# Shaping a minibinder against a restriction-modification specificity subunit

The target was specificity subunit S of a type I restriction-modification system from Paucilactobacillus wasatchensis, or possibly one domain of it. In such systems, the S subunit determines which DNA sequence is recognized.

Target sequence: MNEVVSRRSKTSKSNSLPTVEFEDINSGVGTLNKNIYRKSSHKSGIMFISGDILFGKLRPYLKNWLHPNFTGIAVGDFWVFDPQNNDGSFIYYLIQSPKYCEISNLSIGSKMPRSDWQIVSNTFFHIPNVEEQSFIGKIIKYIDNLIAANQRQQILVGFELLNILNLFKNLNNST

The site was a largely hydrophobic helical surface bordered by loops and polar side chains. A 65-residue minibinder lay against it, using its second and third helices.

Starting binder sequence: MTLEEQVKKKIEEIKNNPVSETKKEIRDYILKRLDKAFKAIQKSNNEEGAFELLKLLEIIFGYLK

The predicted pose of the binder on its target:
């Protein structure tokens, strides 16, 4: 894992940046449950940028994760992953995978378990090339959009599926 | 057979198809999501959703082959 992402460590206490806490996340969904720009907060935390991945390391079975499209401050027990040269959507879905969930839940302590970075960072993950990562990320996003559209009784437009098909064809051309 | 039955059959084909070691973890990511999507479509009897999912399943199966 440590060769796939790096953890951001720069802390900030900015009045101009929104804060993200566990209570602001719809657990297991990775959406915000409030307008975080309306929060009044001066709390210190790890600075993140658009495209980073936030992983809630405290009781990781609670599934407090986010793939923000904005810059802000992660307050509390988060790891903030810089995807580096990898596809951010792919990394975001990787941390939701059965393998990542299993190893991140190898707990130390009984009541308030935290994910162990030494275990997670030393775990091997098969990482395809960036083009393949982008394809996989779009597949999973499309599936999630199907679920959401189904709940709202809405129809997805087939334009996204055509994009996925074109990415697949490009993968076959770049053997 | 119904679109729902075709979706279920295709998911089982993806699940049971042997894949390379490098694609095994990727298949598991996708399968977890597919099961959730299928159950949601099945519960709502959403034939249009089933058709969209079936088209995606053909692409996924081709990738994992």
């Amino acid at each position: 894992m440590n060769e796939v992402v790096s953890r951001r460590s720069k802390t900030s206490k900015s009045n101009s940046l929104p804060t993200v806490e566990f209570e602001d996340i719809n657990s297991g969904v990775g959406t915000l449950n409030k307008n975080i720009y309306r929060k009044s907060s001066h709390k210190s935390g790890i600075m993140f940028i658009s495209g980073d991945i936030l992983f809630g390391k405290l009781r990781p079975y609670l599934k407090n994760w986010l793939h923000p499209n904005f810059t802000g401050i992660a307050v509390g027990d988060f790891w903030v992953f810089d995807p580096q040269n990898n596809d951010g959507s792919f990394i975001y879905y990787l941390i939701q995978s059965p393998k990542y969930c299993e190893i991140s839940n190898l707990s130390i302590g009984s009541k308030m378990p935290r994910s162990d970075w030494q275990i997670v960072s030393n775990t091997f993950f098969h990482i395809p090339n960036v083009e393949e990562q982008s394809f996989i990320g779009k597949i999973i996003k499309y599936i999630d959009n199907l679920i959401a559209a189904n709940q709202r009784q809405q129809i997805l437009v087939g334009f996204e599926l055509l994009n996925i098909l074109n990415l697949f064809k490009n993968l076959n051309n770049s053997t | 057979m119904t679109l729902e039955e075709q979706v279920k059959k295709k998911i089982e084909e993806i699940k049971n198809n042997p894949v390379s070691e490098t694609k095994k973890e990727i298949r598991d990511y996708i399968l977890k999501r597919l099961d959730k999507a299928f159950k949601a479509i099945q519960k709502s009897n959403n034939e249009e959703g089933a058709f969209e999912l079936l088209k995606l399943l053909e692409i996924i199966f081709g990738y994992l082959k």

All structures and changes in binding described here came from computation, not experiment. Every edit was made in the binder, and each mutant was built from, and compared with, the best design so far.

## The two contact helices

E52Q+L56V left predicted binding about the same and was not kept. Q52 traded a hydrogen bond with target Y142 for one with the target's L156 backbone, and packed against L146. The smaller V56 retained target Y142 and L161 but lost I143 and I164. These changes may have offset one another.

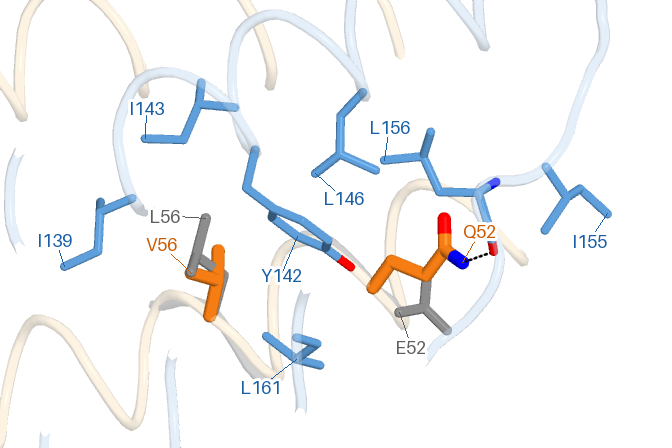
E52Q and L56V near target Y142, L146 and L161, with old side chains in gray, new ones in orange and target residues in blue. Throughout, dashed lines are the polar contacts of just the one model drawn; the text follows the consensus of the predictions, so the two can differ.

With T22G+I30L+K32S, predicted binding was stronger, and this mutant became the best design so far. In helix 2, I30 had only grazed target I139, I140 and I143, whereas L30 settled against I140. Positions 22 and 32 remained marginal to the interface. Leucine's shape may have suited the hydrophobic surface better, although no edit was tested alone.

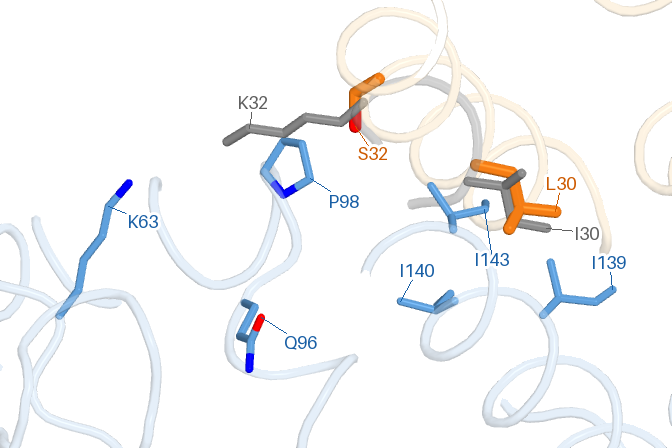
I30L and K32S near target P98, I139, I140 and I143.

I41Q+G62M made no clear difference to the score and was set aside. Glutamine, like isoleucine before it, only brushed target N150. In helix 3, M62 reached target F168, which glycine had scarcely met, but the added packing brought no evident benefit.

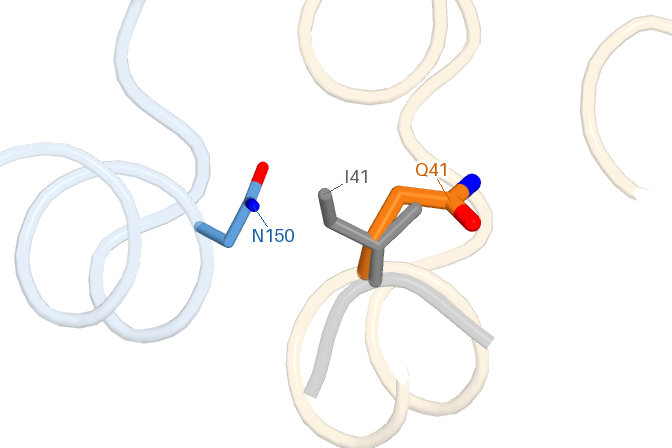
I41Q beside target N150.

R33K+S44A+I60V was also predicted to bind about as well, and was not adopted. K33 preserved arginine's salt bridge with target D144 but lost the hydrogen bond to Q96. A44 replaced a hydrogen bond to target N150 with packing, and V60 still met I139. These conservative edits apparently kept what was needed.

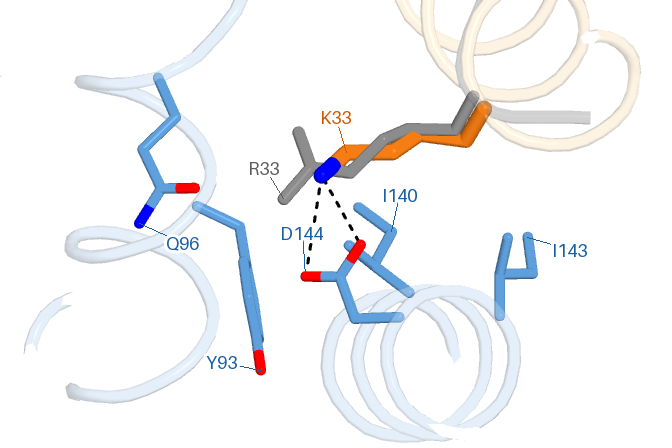
R33K near target Q96, I143 and D144.

## The charged edge and the hydrophobic patch

The mutant E25K+I59F+G62H was predicted to bind far more weakly and was discarded. E25 had formed a salt bridge with target K99 and a hydrogen bond to the H126 backbone. Lysine lost both and placed a positive charge beside K99. I59 had nestled among target F135, L161, I164, L165 and F168, but the rigid ring of F59 met only the two leucines. H62 packed against F168. Charge repulsion and poor fit could both have contributed.

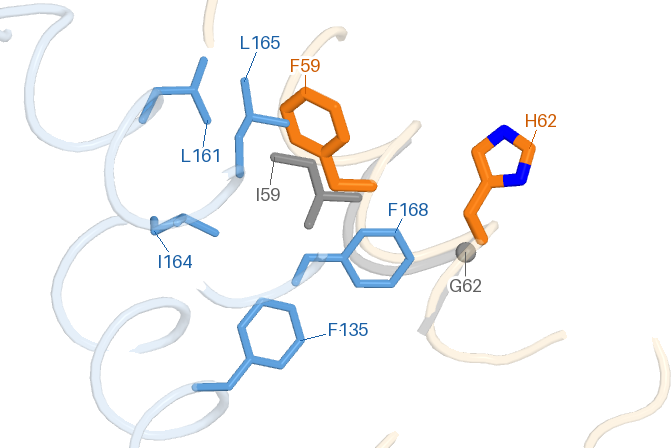
I59F and G62H near target F135, L161, I164, L165 and F168.

For E25Q+Y29I+G62L, the modelled interaction was essentially unchanged, so the best design so far stood. Q25 gave up the salt bridge but kept the hydrogen bond to the target's H126 backbone, without introducing repulsion. I29 lost tyrosine's hydrogen bond to the target's Y93 backbone and much of its packing, resting instead on L94 and S97. L62 met target F168. A neutral residue at 25 was thus tolerated in this combination.

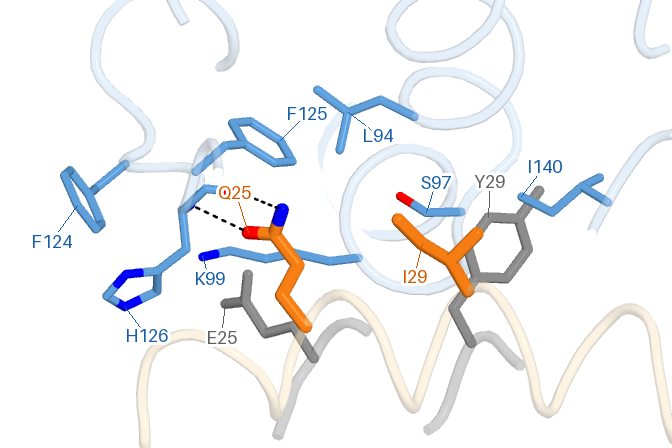
E25Q and Y29I near target L94, S97, K99 and H126.

E21H+I41Q+L56Y proved inferior by the score and was dropped. Positions 21 and 41 had little contact with the target before or after. Y56 retained target Y142, L161 and I164 but lost I143, and nearby E52 lost its hydrogen bond to Y142. The bulky ring may have disturbed the local packing.

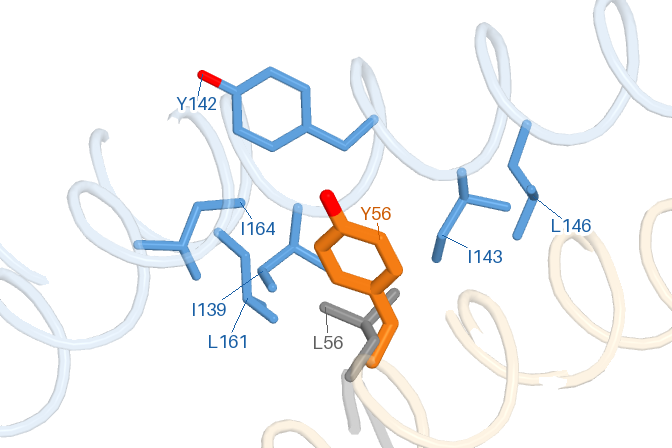
L56Y among target Y142, I143, L161 and I164.

Predicted binding was weaker for L30T+R33A+I59V, which was not kept. All three side chains became smaller. T30 lost the packing on target I140, A33 could reach neither D144 nor Q96, and V59 lost L161 and I164. The cost could not be divided among these polar and hydrophobic losses.

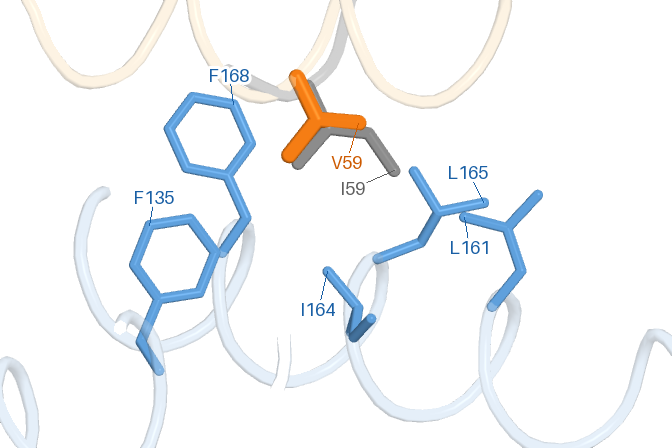
I59V near target F135, L161, I164, L165 and F168.

With K23P+I59M+Y63F, the modelled interaction got weaker, and the edits were abandoned. M59 lost target F135 and L161. F63 kept tyrosine's packing but lacked the hydroxyl that had bonded to target E132. Position 23 stayed peripheral, although proline, which cannot donate a backbone hydrogen bond, may have strained helix 2.

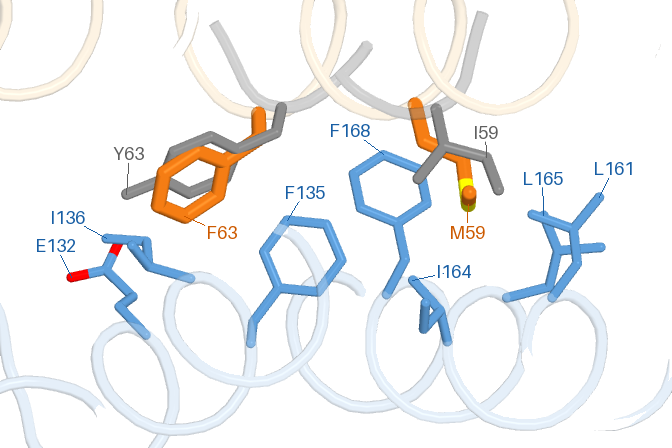
I59M and Y63F near target E132, F135, L165 and F168.

## The middle of the interface

Y29I+L30W was predicted to bind more weakly and was not carried forward. I29 kept target S97 and I140 but lost Y93, Q96 and P98. W30 extended its packing from target I140 to I136 and I139, and donated a hydrogen bond to the I136 backbone. Because Y29I had been tolerated earlier, tryptophan's bulk or the pairing was suspect, though the contacts alone did not explain the result.

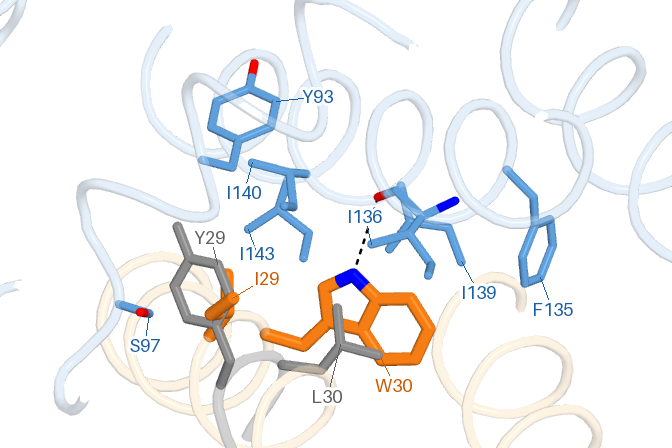
Y29I and L30W near target Y93, S97, I136 and I140.

E25K+L56I scored as inferior and was likewise set aside. K25 again replaced attraction to target K99 with a like-charge approach, while I56 lost target I143 and L161. A mutant containing valine at 56 had absorbed comparable losses, making the charge reversal the likelier cause.

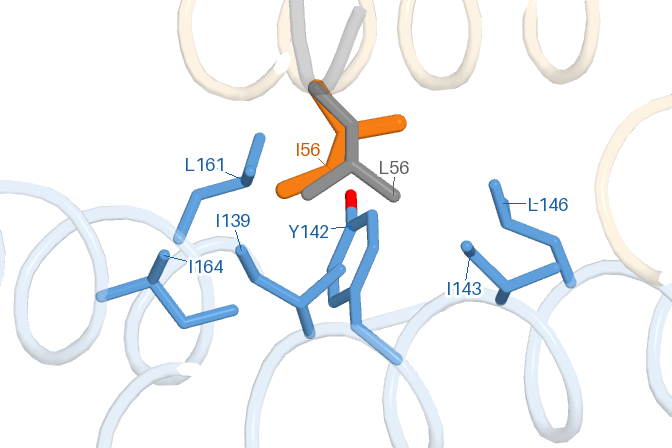
L56I among target Y142, I143, L161 and I164.

N17L+Y29M was predicted to bind more tightly and became the best design so far. Loop position 17 had no lasting target contact in either form. M29 gave up the hydrogen bond to the target's Y93 backbone but reached F90 and L94 while still touching Y93 and S97. Binder I26 and S32 also gained packing on target P128 and P98, respectively. Flexible methionine plausibly fitted this hydrophobic recess better, although an indirect effect of N17L could not be excluded.

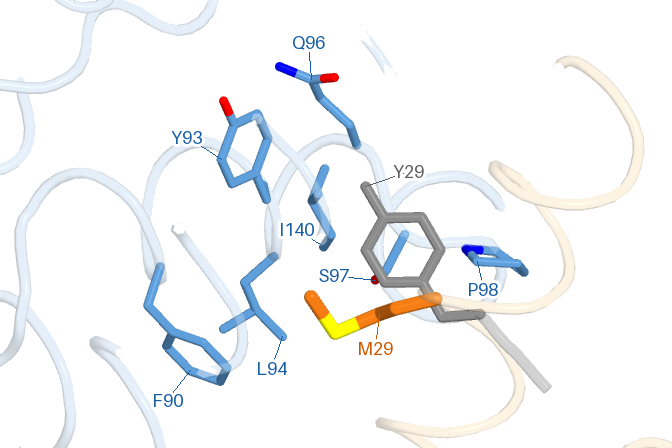
Y29M near target F90, Y93, L94 and S97.

## The polar rim and the flanking contacts

A37G+S44G+G49P left the score about level and was not retained. G37 loosened the contact with target I147, and both G44 and binder N46 lost hydrogen bonds to target N150. New packing, by P49 on N150 and binder A40 on I147, may have compensated.

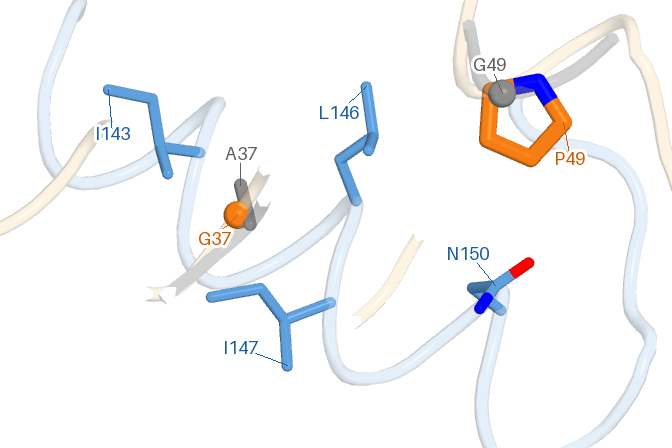
A37G and G49P near target L146, I147 and N150.

Predicted binding also held steady with R33K+E48A+E52P, which was not kept. K33 preserved both the salt bridge to target D144 and the hydrogen bond to Q96. A48 lost only a glancing contact, and P52 exchanged the hydrogen bond to target Y142 for packing on Y142 and L146. That bond again appeared replaceable.

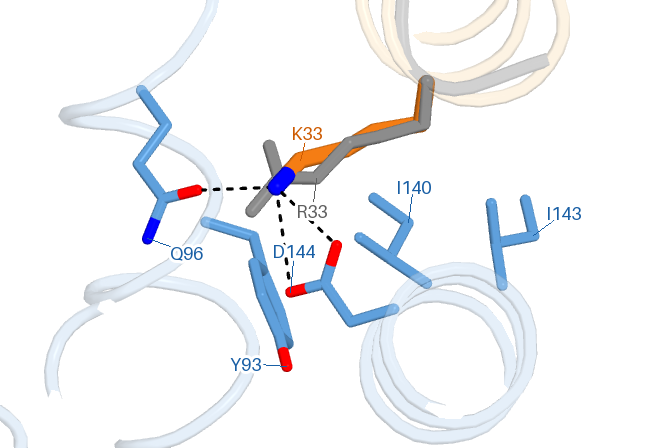
R33K beside target Q96, I140 and D144.

For M29Y+E48K+I59N, predicted binding was weaker, so the best design so far remained in place. Y29 regained its bond to the target's Y93 backbone but lost F90 and L94. Neither K48 nor N59 made a lasting target contact. The loss at 59 was probably important, since polar asparagine was a poor match for the hydrophobic patch that isoleucine had covered, but the reversal at 29 may also have contributed.

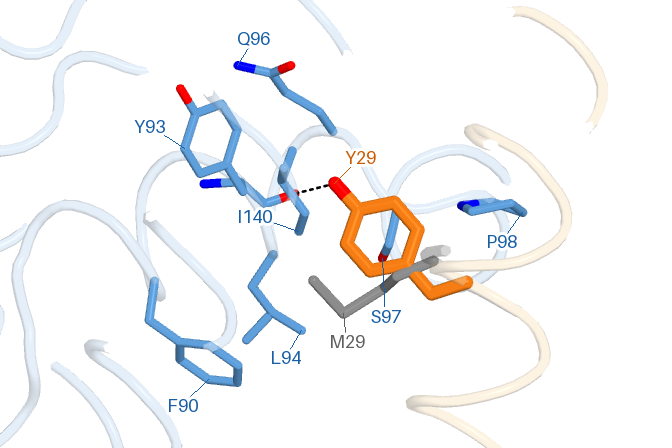
M29Y near target F90, Y93, L94 and P98.

R33K+G49S+G62E was superior by the score and was adopted. K33 maintained arginine's contacts. S49 added a hydrogen bond to target N150 as binder A40 and N46 lost theirs, and E62 packed against target F168, presumably through its methylene groups. Earlier mutants containing R33K had scored level, pointing tentatively to the other edits or to the combination.

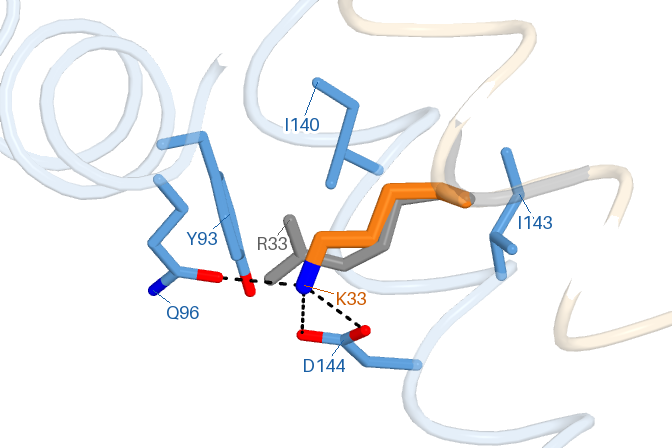
R33K near target Y93, Q96, I143 and D144.

## What the target wants from a binder

The best design overall carried N17L+T22G+Y29M+I30L+K32S+R33K+G49S+G62E. It was predicted to bind far more tightly than the starting design, and its interface was modelled with confidence.

Final binder sequence: MTLEEQVKKKIEEIKNLPVSEGKKEIRDMLLSKLDKAFKAIQKSNNEESAFELLKLLEIIFEYLK

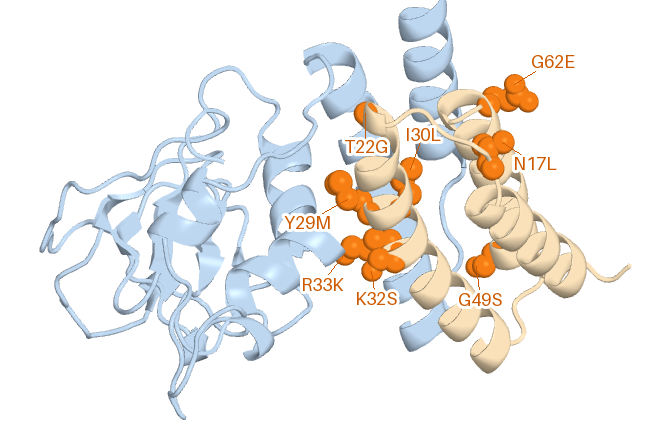
The final complex, with the target in pale blue, the binder in pale orange and side chains that differ from the start as orange spheres.

The predictions favored a hydrophobic center of well-fitting side chains: methionine at binder position 29 against target F90, Y93 and L94, leucine at 30 against I140, leucine at 56 against Y142 and I143, and isoleucine at 59 against F135, L165 and F168. Binder Y63 added aromatic packing and a hydrogen bond to target E132.

Around this center, they favored glutamate, or at least neutral glutamine, at 25 near target K99 and H126, and lysine or arginine at 33 opposite target D144. The final design also placed serines at 44 and 49 against target N150 and glutamate at 62 against F168, although this rim accepted varied residues, as did position 52.

The predictions argued against lysine at 25, large rings at 30 or 56, trimming 30 and 33 together, and replacing I59, since every mutant that did so had weaker predicted binding. Because edits always came in groups, these preferences remain inferences about individual positions.